Editing a nanobody against a Campylobacter hepaticus thioredoxin family protein

The target was a thioredoxin family protein from Campylobacter hepaticus, or possibly one domain of it: MVKVLGLGCISCKTLYVKLQKLIEELNLDVKLIYITDLKLIASYNITTMPILIINEKVICYGRIPNDEKLKEFVLNNIKK

The starting binder was a nanobody (VHH): QVQLAETGGGLVQPGGARTLSCAASESILSFVLMGWYRQAPGKPRELVAEIYLEGEINYGDSLKGRFTISRDNAANTVNLQMNNLAPEDTALYYCNAIQFRDHRVLRYWGQGTQVTVSS

This is the structural model for those sequences.
Amino acid sequence: MVKVLGLGCISCKTLYVKLQKLIEELNLDVKLIYITDLKLIASYNITTMPILIINEKVICYGRIPNDEKLKEFVLNNIKK
Amino acid sequence: QVQLAETGGGLVQPGGARTLSCAASESILSFVLMGWYRQAPGKPRELVAEIYLEGEINYGDSLKGRFTISRDNAANTVNLQMNNLAPEDTALYYCNAIQFRDHRVLRYWGQGTQVTVSS
């Protein structure tokens, strides 16, 4: 499960779109969701969005990684 | 209902230049990503160029420096400047737009405009 936490900022939308393109291009069997629930976001105690979470682990926040690093993050963390 | 309309196609001599334009039925600032794809007969559709709302640009692997994508906010278009055209650039060129609305990614395609490079 790949989650993007954000409130609709341009960076948040861009991260989500980049992840969807990556999942499609690599034909990955993973679910991508966008979360705007304020209580859930606050529970991570992270004030800078977007927040990227893969399999319940916070991978990065505040910035969109470059395309190569984003690919690395996804491929290394979608394993169970 | 978003509609995309491509213009600027036609017949071009080798080494020539052409600018394609993609007009949208709503503000191009509502799209997270807009771009150009092309498809030659018997070949898969391939990315030519794309531009994110925040300004990041990507080009297709085989196009190395000959093509330039840009956004014209006054005209409400995304444009593809093609230079030094060769017969291998002959294809149907499609505009593509990606919108993030209501927690969903929405994809739109134009009808395409033909670019034909002949000797």
């Amino acid at each position: 499960m790949v989650k993007v936490l954000g409130l609709g900022c341009i960076s948040c939308k861009t991260l989500y779109v980049k992840l969807q393109k990556l999942i499609e291009e690599l034909n990955l069997d993973v679910k991508l969701i966008y979360i705007t629930d304020l209580k859930l976001i606050a529970s991570y105690n992270i004030t800078t969005m977007p927040i990227l979470i893969i399999n319940e682990k916070v991978i990065c926040y505040g910035r969109i990684p470059n395309d190569e690093k984003l690919k690395e993050f996804v491929l290394n963390n979608i394993k169970k | 209902q978003v509609q995309l309309a491509e213009t600027g196609g036609g017949l071009v001599q080798p080494g020539g230049a052409r600018t394609l334009s993609c007009a949208a039925s709503e503000s191009i600032l509502s799209f997270v990503l807009m771009g150009w794809y092309r498809q030659a007969p018997g070949k898969p559709r391939e990315l030519v160029a794309e531009i994110y709302l925040e300004g990041e640009i990507n080009y297709g692997d085989s196009l190395k420096g000959r093509f330039t994508i840009s956004r014209d906010n006054a005209a409400n278009t995304v444009n593809l400047q093609m230079n030094n055209l060769a017969p291998e650039d002959t294809a149907l060129y499609y505009c593509n737009a990606i919108q993030f609305r209501d927690h969903r990614v929405l994809r739109y395609w134009g009808q395409g405009t033909q670019v034909t490079v002949s000797s």

Residues are numbered sequentially along each chain, not by an antibody scheme. All structures and binding effects here were computed, not measured, and may be mistaken.

The site was mostly helical, running from target I10 to E25, with D67 on another helix and Y34 on a strand. It offered nonpolar surface at I10, Y16, V17 and Y34, the lysines K13, K18 and K21, and the acids E24, E25 and D67. The nanobody's CDR1 lay over the middle of the site, CDR2 ran along I10, T14, K18 and K21, and CDR3 covered Y16, Y34 and their neighbors out to E24. Each variant was compared with the template, meaning the best design so far, which at first was the starting nanobody.

1. The first variant carried Y52T in CDR2, where the tyrosine rested against target T14 and K18. The edit was predicted to weaken binding greatly and was not kept. The variant could not be placed reliably on the target. Threonine retains a hydroxyl but is much shorter, and it probably could not cover the surface that the tyrosine had.

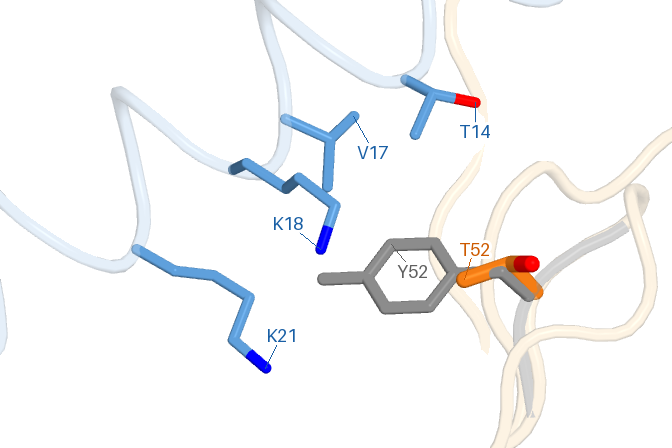
Binder edit Y52T beside target T14, V17, K18 and K21, with the old side chain gray, the new one orange and the target's residues blue. Here and below, any dashes link polar atoms that lie close in one sampled model; some don't hold up in repeat predictions, and the text doesn't count them.

2. Binder E50, also in CDR2, formed a salt bridge with target K21 and was replaced in E50H. This was expected to hurt, so the glutamate stayed. No dependable binding mode emerged. Histidine is mostly neutral, which suggests that the lysine had lost a negative partner it needed.

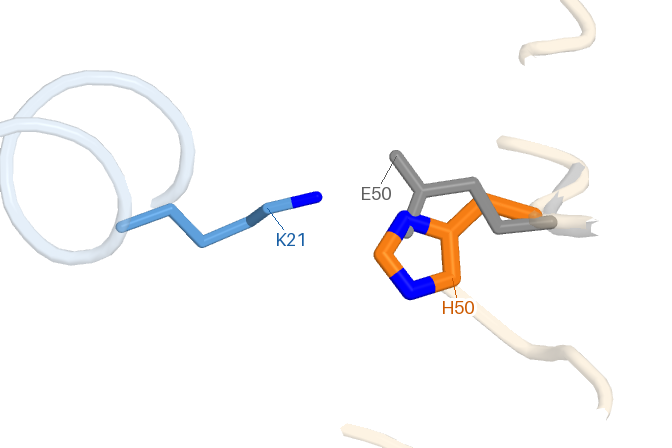
Binder edit E50H near target K21.

3. Y52H put a smaller, more polar ring in place of the binder tyrosine lying on target T14 and K18. It was predicted to be very harmful and was dropped. The arrangement of the complex became uncertain. A flat ring alone was apparently not enough, perhaps because histidine offers less surface to the lysine's hydrocarbon stem.

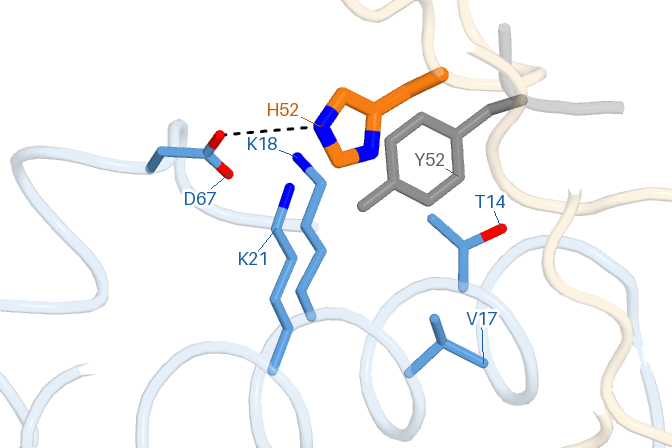
Binder edit Y52H with target T14, V17, K18, K21 and D67.

4. E50D shortened the binder acid paired with target K21 by one carbon. The edit was predicted to strengthen binding, and the variant became the template. D50 kept the salt bridge. Nearby, binder Y52 gained packing and a hydrogen bond with target D67, and binder E56 reached target N66, while binder L33 lost contact with K21. The shorter acid may have let CDR2 settle closer to the target without giving up the charge pair.

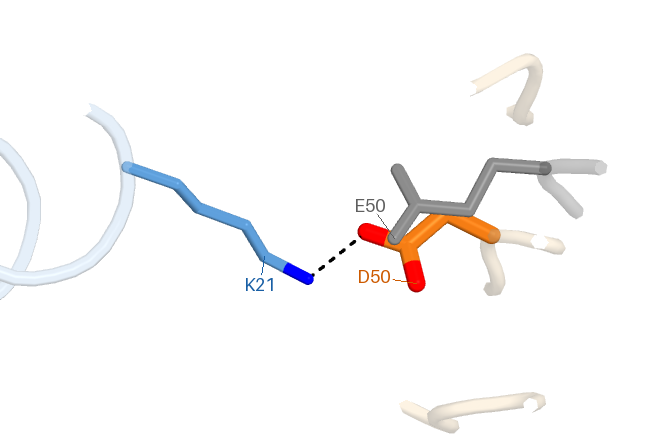
Binder edit E50D near target K21.

5. E56Q exchanged an acid for an amide in CDR2. The glutamate had a salt bridge to target K18, touched N66 and hydrogen-bonded to the backbone of D67, although it also sat near that residue's negative charge. The exchange was predicted to destabilize the complex severely, and E56 was retained. The variant had no well-defined position on the target. In this template, the attraction to K18 may have been worth more than relief from the repulsion.

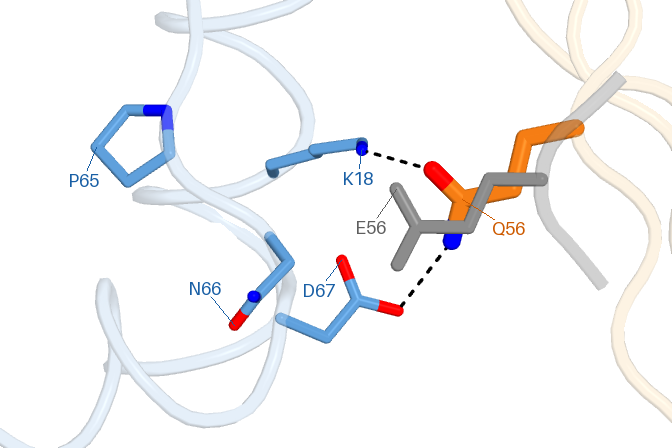
Binder edit E56Q among target K18, P65, N66 and D67.

6. In N58R, a long, positive side chain replaced a CDR2 asparagine that hydrogen-bonded to target D67. A large loss of binding was predicted, and the template stayed as it was. No trustworthy model of the complex was obtained. Giving up the hydrogen bond may have been costly in this setting, with arginine unable to make up for it.

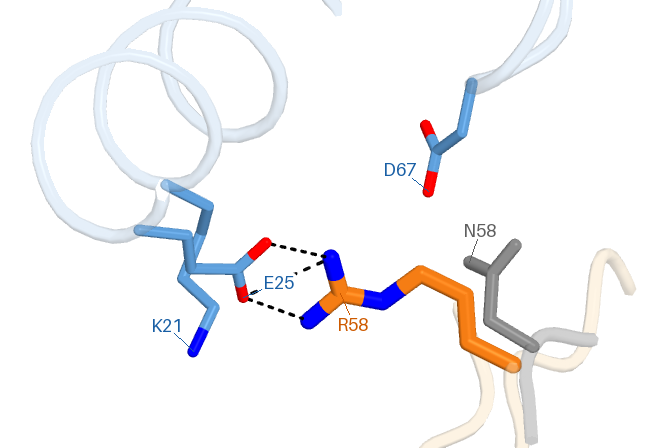
Binder edit N58R with target K21, E25 and D67.

7. F100A trimmed a CDR3 phenylalanine to a methyl group. Its ring had nestled against target K13, Y16 and Y34. The edit was expected to hurt badly and was set aside. How the variant would sit was unclear, but alanine would probably leave this largely aromatic patch uncovered.

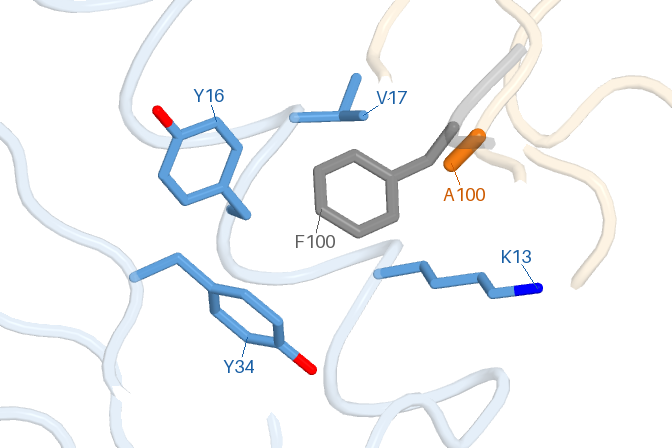
Binder edit F100A facing target K13, Y16, V17 and Y34.

8. E56D shortened the binder glutamate that bridged to target K18 and contacted N66 and the D67 backbone. It was predicted to diminish binding sharply, so it was not carried forward. The modelling did not settle on a convincing complex. Since the charge was preserved, reach probably mattered here. The same shortening had been favored at position 50, so even a conservative edit has to be judged in its own surroundings.

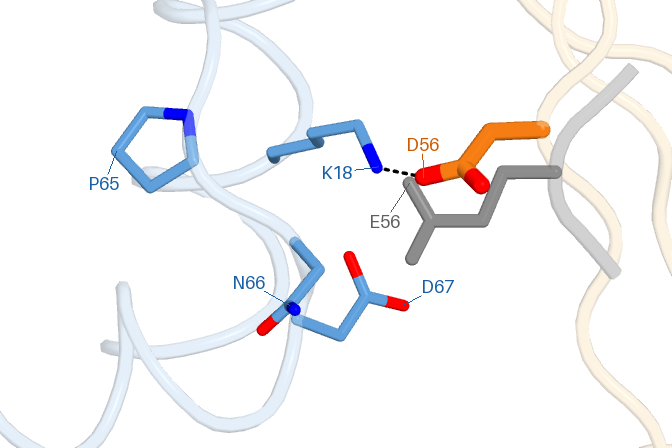
Binder edit E56D among target K18, P65, N66 and D67.

9. At the far end of CDR3, binder R107 formed a salt bridge with target E24. Replacing it through R107P was predicted to be highly harmful, and the arginine remained. The variant's placement was unreliable. Proline removes the charge, but it also restricts the backbone and lacks an amide hydrogen, so either the lost bridge or a distorted loop could have been responsible.

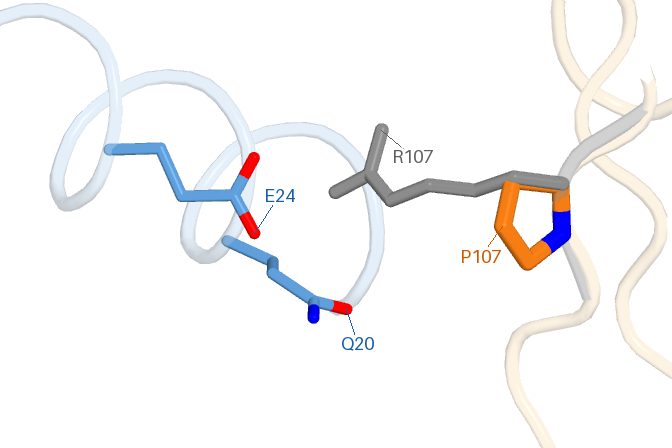
Binder edit R107P near target Q20 and E24.

10. V105F enlarged a CDR3 valine that leaned on target Y16 and Q20. This was predicted to boost binding, and it joined E50D in the template. The new ring no longer touched Q20 but spread across target K13, Y16, V17 and Y34. Elsewhere, binder Y52 gained contact with target V17 and lost its packing and hydrogen bond with D67, while binder V32 left target T14. Fuller coverage of the nonpolar patch probably outweighed those losses.

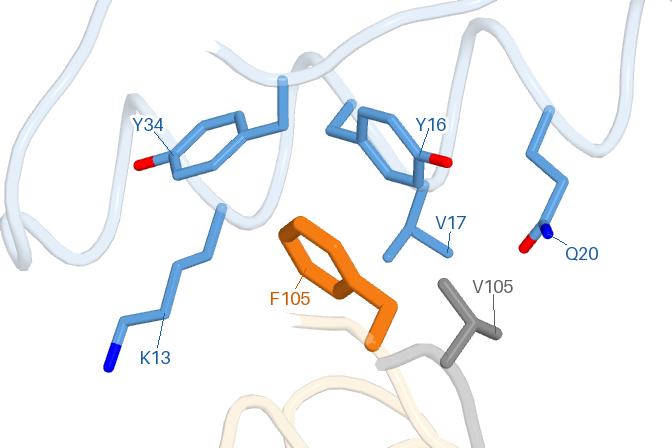
Binder edit V105F with target K13, Y16, V17, Q20 and Y34.

11. Binder E54 in CDR2 lay against target I10, and E54V made it short and nonpolar. The edit was predicted to weaken binding substantially and was discarded. No clear binding mode was found. The contacts did not explain this, since valine would seem a reasonable neighbor for isoleucine. Its branching close to the backbone may have suited the loop poorly.

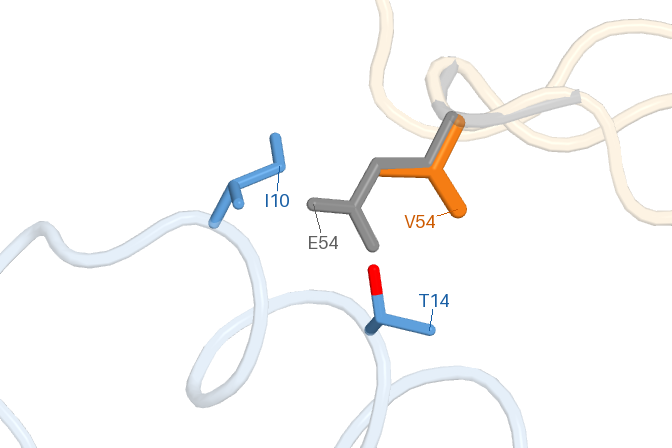
Binder edit E54V beside target I10 and T14.

12. Y52R substituted arginine for the binder tyrosine, which now covered target T14, V17 and K18. The complex was predicted to be strongly destabilized, and the tyrosine was kept. The variant could not be positioned with any certainty. A flexible, positive side chain was probably a poor stand-in for the ring, especially next to a lysine.

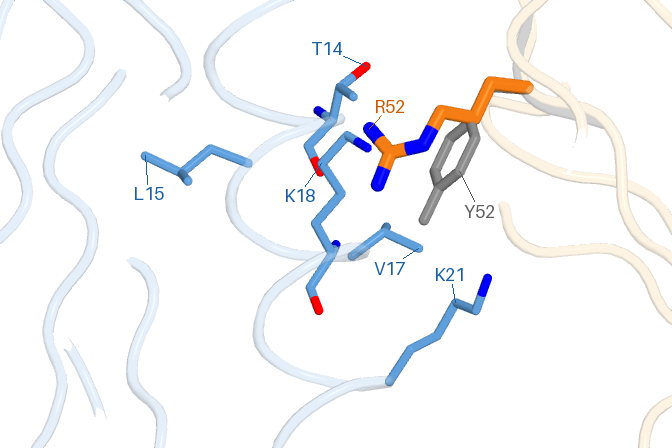
Binder edit Y52R with target T14, L15, V17, K18 and K21.

13. N58R was tried on the template containing F105, where the binder asparagine only grazed target K21 and D67. This time the edit was predicted to be helpful, and it entered the template alongside E50D and V105F. R58 formed a salt bridge with target E25, despite lying near the like charge of K21, and binder framework residue Y37 gained a hydrogen bond to K21. Only V105F separated this variant from variant 6. With the asparagine's hydrogen bond to D67 already gone, there was probably less to lose, and a small shift of the interface may have favored pairing with E25.

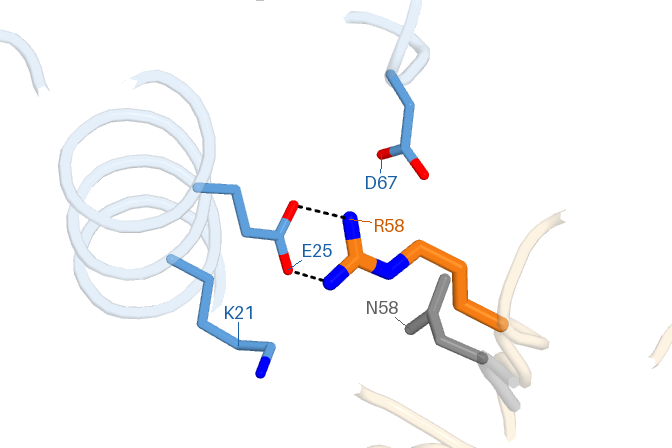
Binder edit N58R alongside target K21, E25 and D67.

14. E56Q was applied to the updated template. Here the binder glutamate still bridged to target K18 and sat near the negative D67, but no longer contacted N66 or the D67 backbone. The edit was predicted to be harmless, leaving binding about the same, and it was not adopted. Q56 hydrogen-bonded to both K18 and D67, which plausibly offset the lost salt bridge while also removing the repulsion. This template differed from that of variant 5 by both V105F and N58R, so the tolerance could not be assigned to either alone.

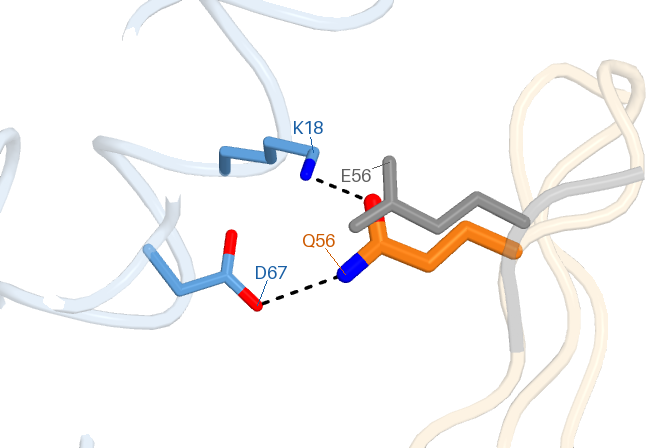
Binder edit E56Q with target K18 and D67.

15. Y52F removed only the hydroxyl from the binder ring resting on target T14, V17 and K18. Binding was predicted to diminish greatly, and Y52 stayed. No credible placement was found for the variant. The contacts did not account for this, because the hydroxyl had no evident hydrogen bond to the target in this template. Taken with the threonine, histidine and arginine variants, the result suggested that the position needed the ring and hydroxyl together.

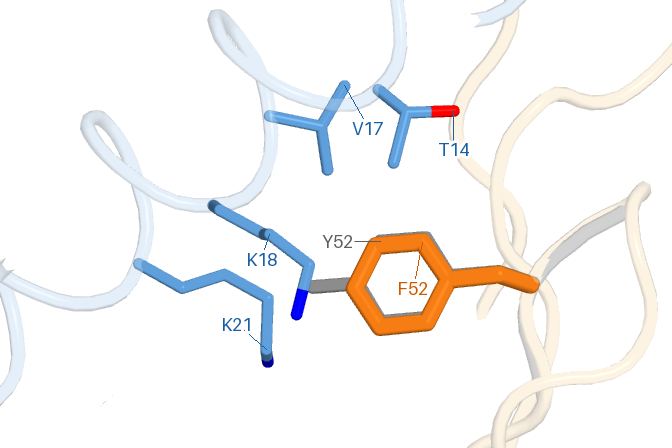
Binder edit Y52F beside target T14, V17, K18 and K21.

16. F100L replaced the CDR3 ring touching target K13 and Y34 with a branched aliphatic side chain. It was expected to hurt considerably, and the template was unchanged. L100 still touched K13 and Y34, and binder H103 even gained a hydrogen bond to target T36, so the contacts alone did not explain the loss. As with alanine, the likely shortcoming was the absence of a broad, flat ring. Touching the same residues need not mean fitting them equally well.

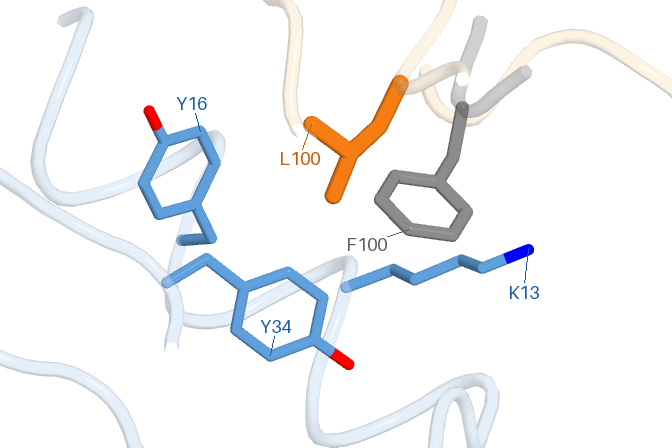
Binder edit F100L facing target K13, Y16 and Y34.

The best design overall was variant 13, carrying E50D, N58R and V105F. It was predicted to bind far better than the starting nanobody, although its modelled interface was only moderately certain.

Its sequence was: QVQLAETGGGLVQPGGARTLSCAASESILSFVLMGWYRQAPGKPRELVADIYLEGEIRYGDSLKGRFTISRDNAANTVNLQMNNLAPEDTALYYCNAIQFRDHRFLRYWGQGTQVTVSS

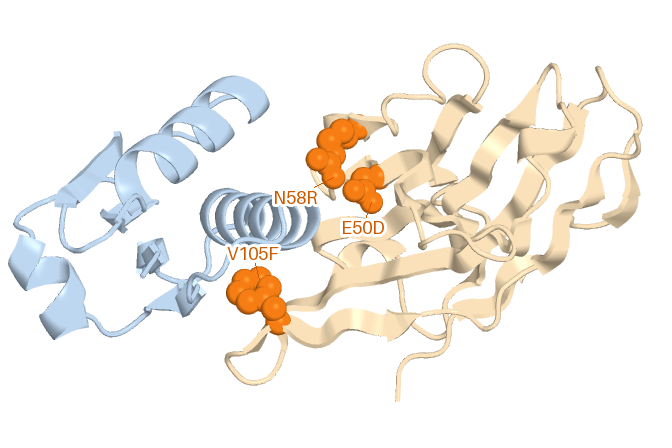
The whole final complex, with the target pale blue, the binder pale orange and the side chains that differ from the start shown as orange spheres.

For this target, the predictions favored aromatic coverage of the nonpolar surface, bordered by matched charges. Phenylalanines at binder positions 100 and 105 together covered target K13, Y16, V17 and Y34, and tyrosine at 52 covered T14, V17 and K18. Binder V32, L33 and I98 also met target V17, while L53 and E54 met I10, though of these only E54 was edited.

Among the charges, the predictions favored a short acid at binder position 50 for target K21, and arginines at 58 and 107 for target E25 and E24. Position 56, facing target K18, suited glutamate, or equally glutamine in the final template. The preference for R58 held only once F105 was present, so an edit disfavored on one template could be worth revisiting on another.

The predictions argued against any of the tested replacements for binder Y52, even phenylalanine, and against smaller, nonaromatic side chains at 100. They also disfavored histidine at 50, valine at 54, aspartate at 56 and proline at 107.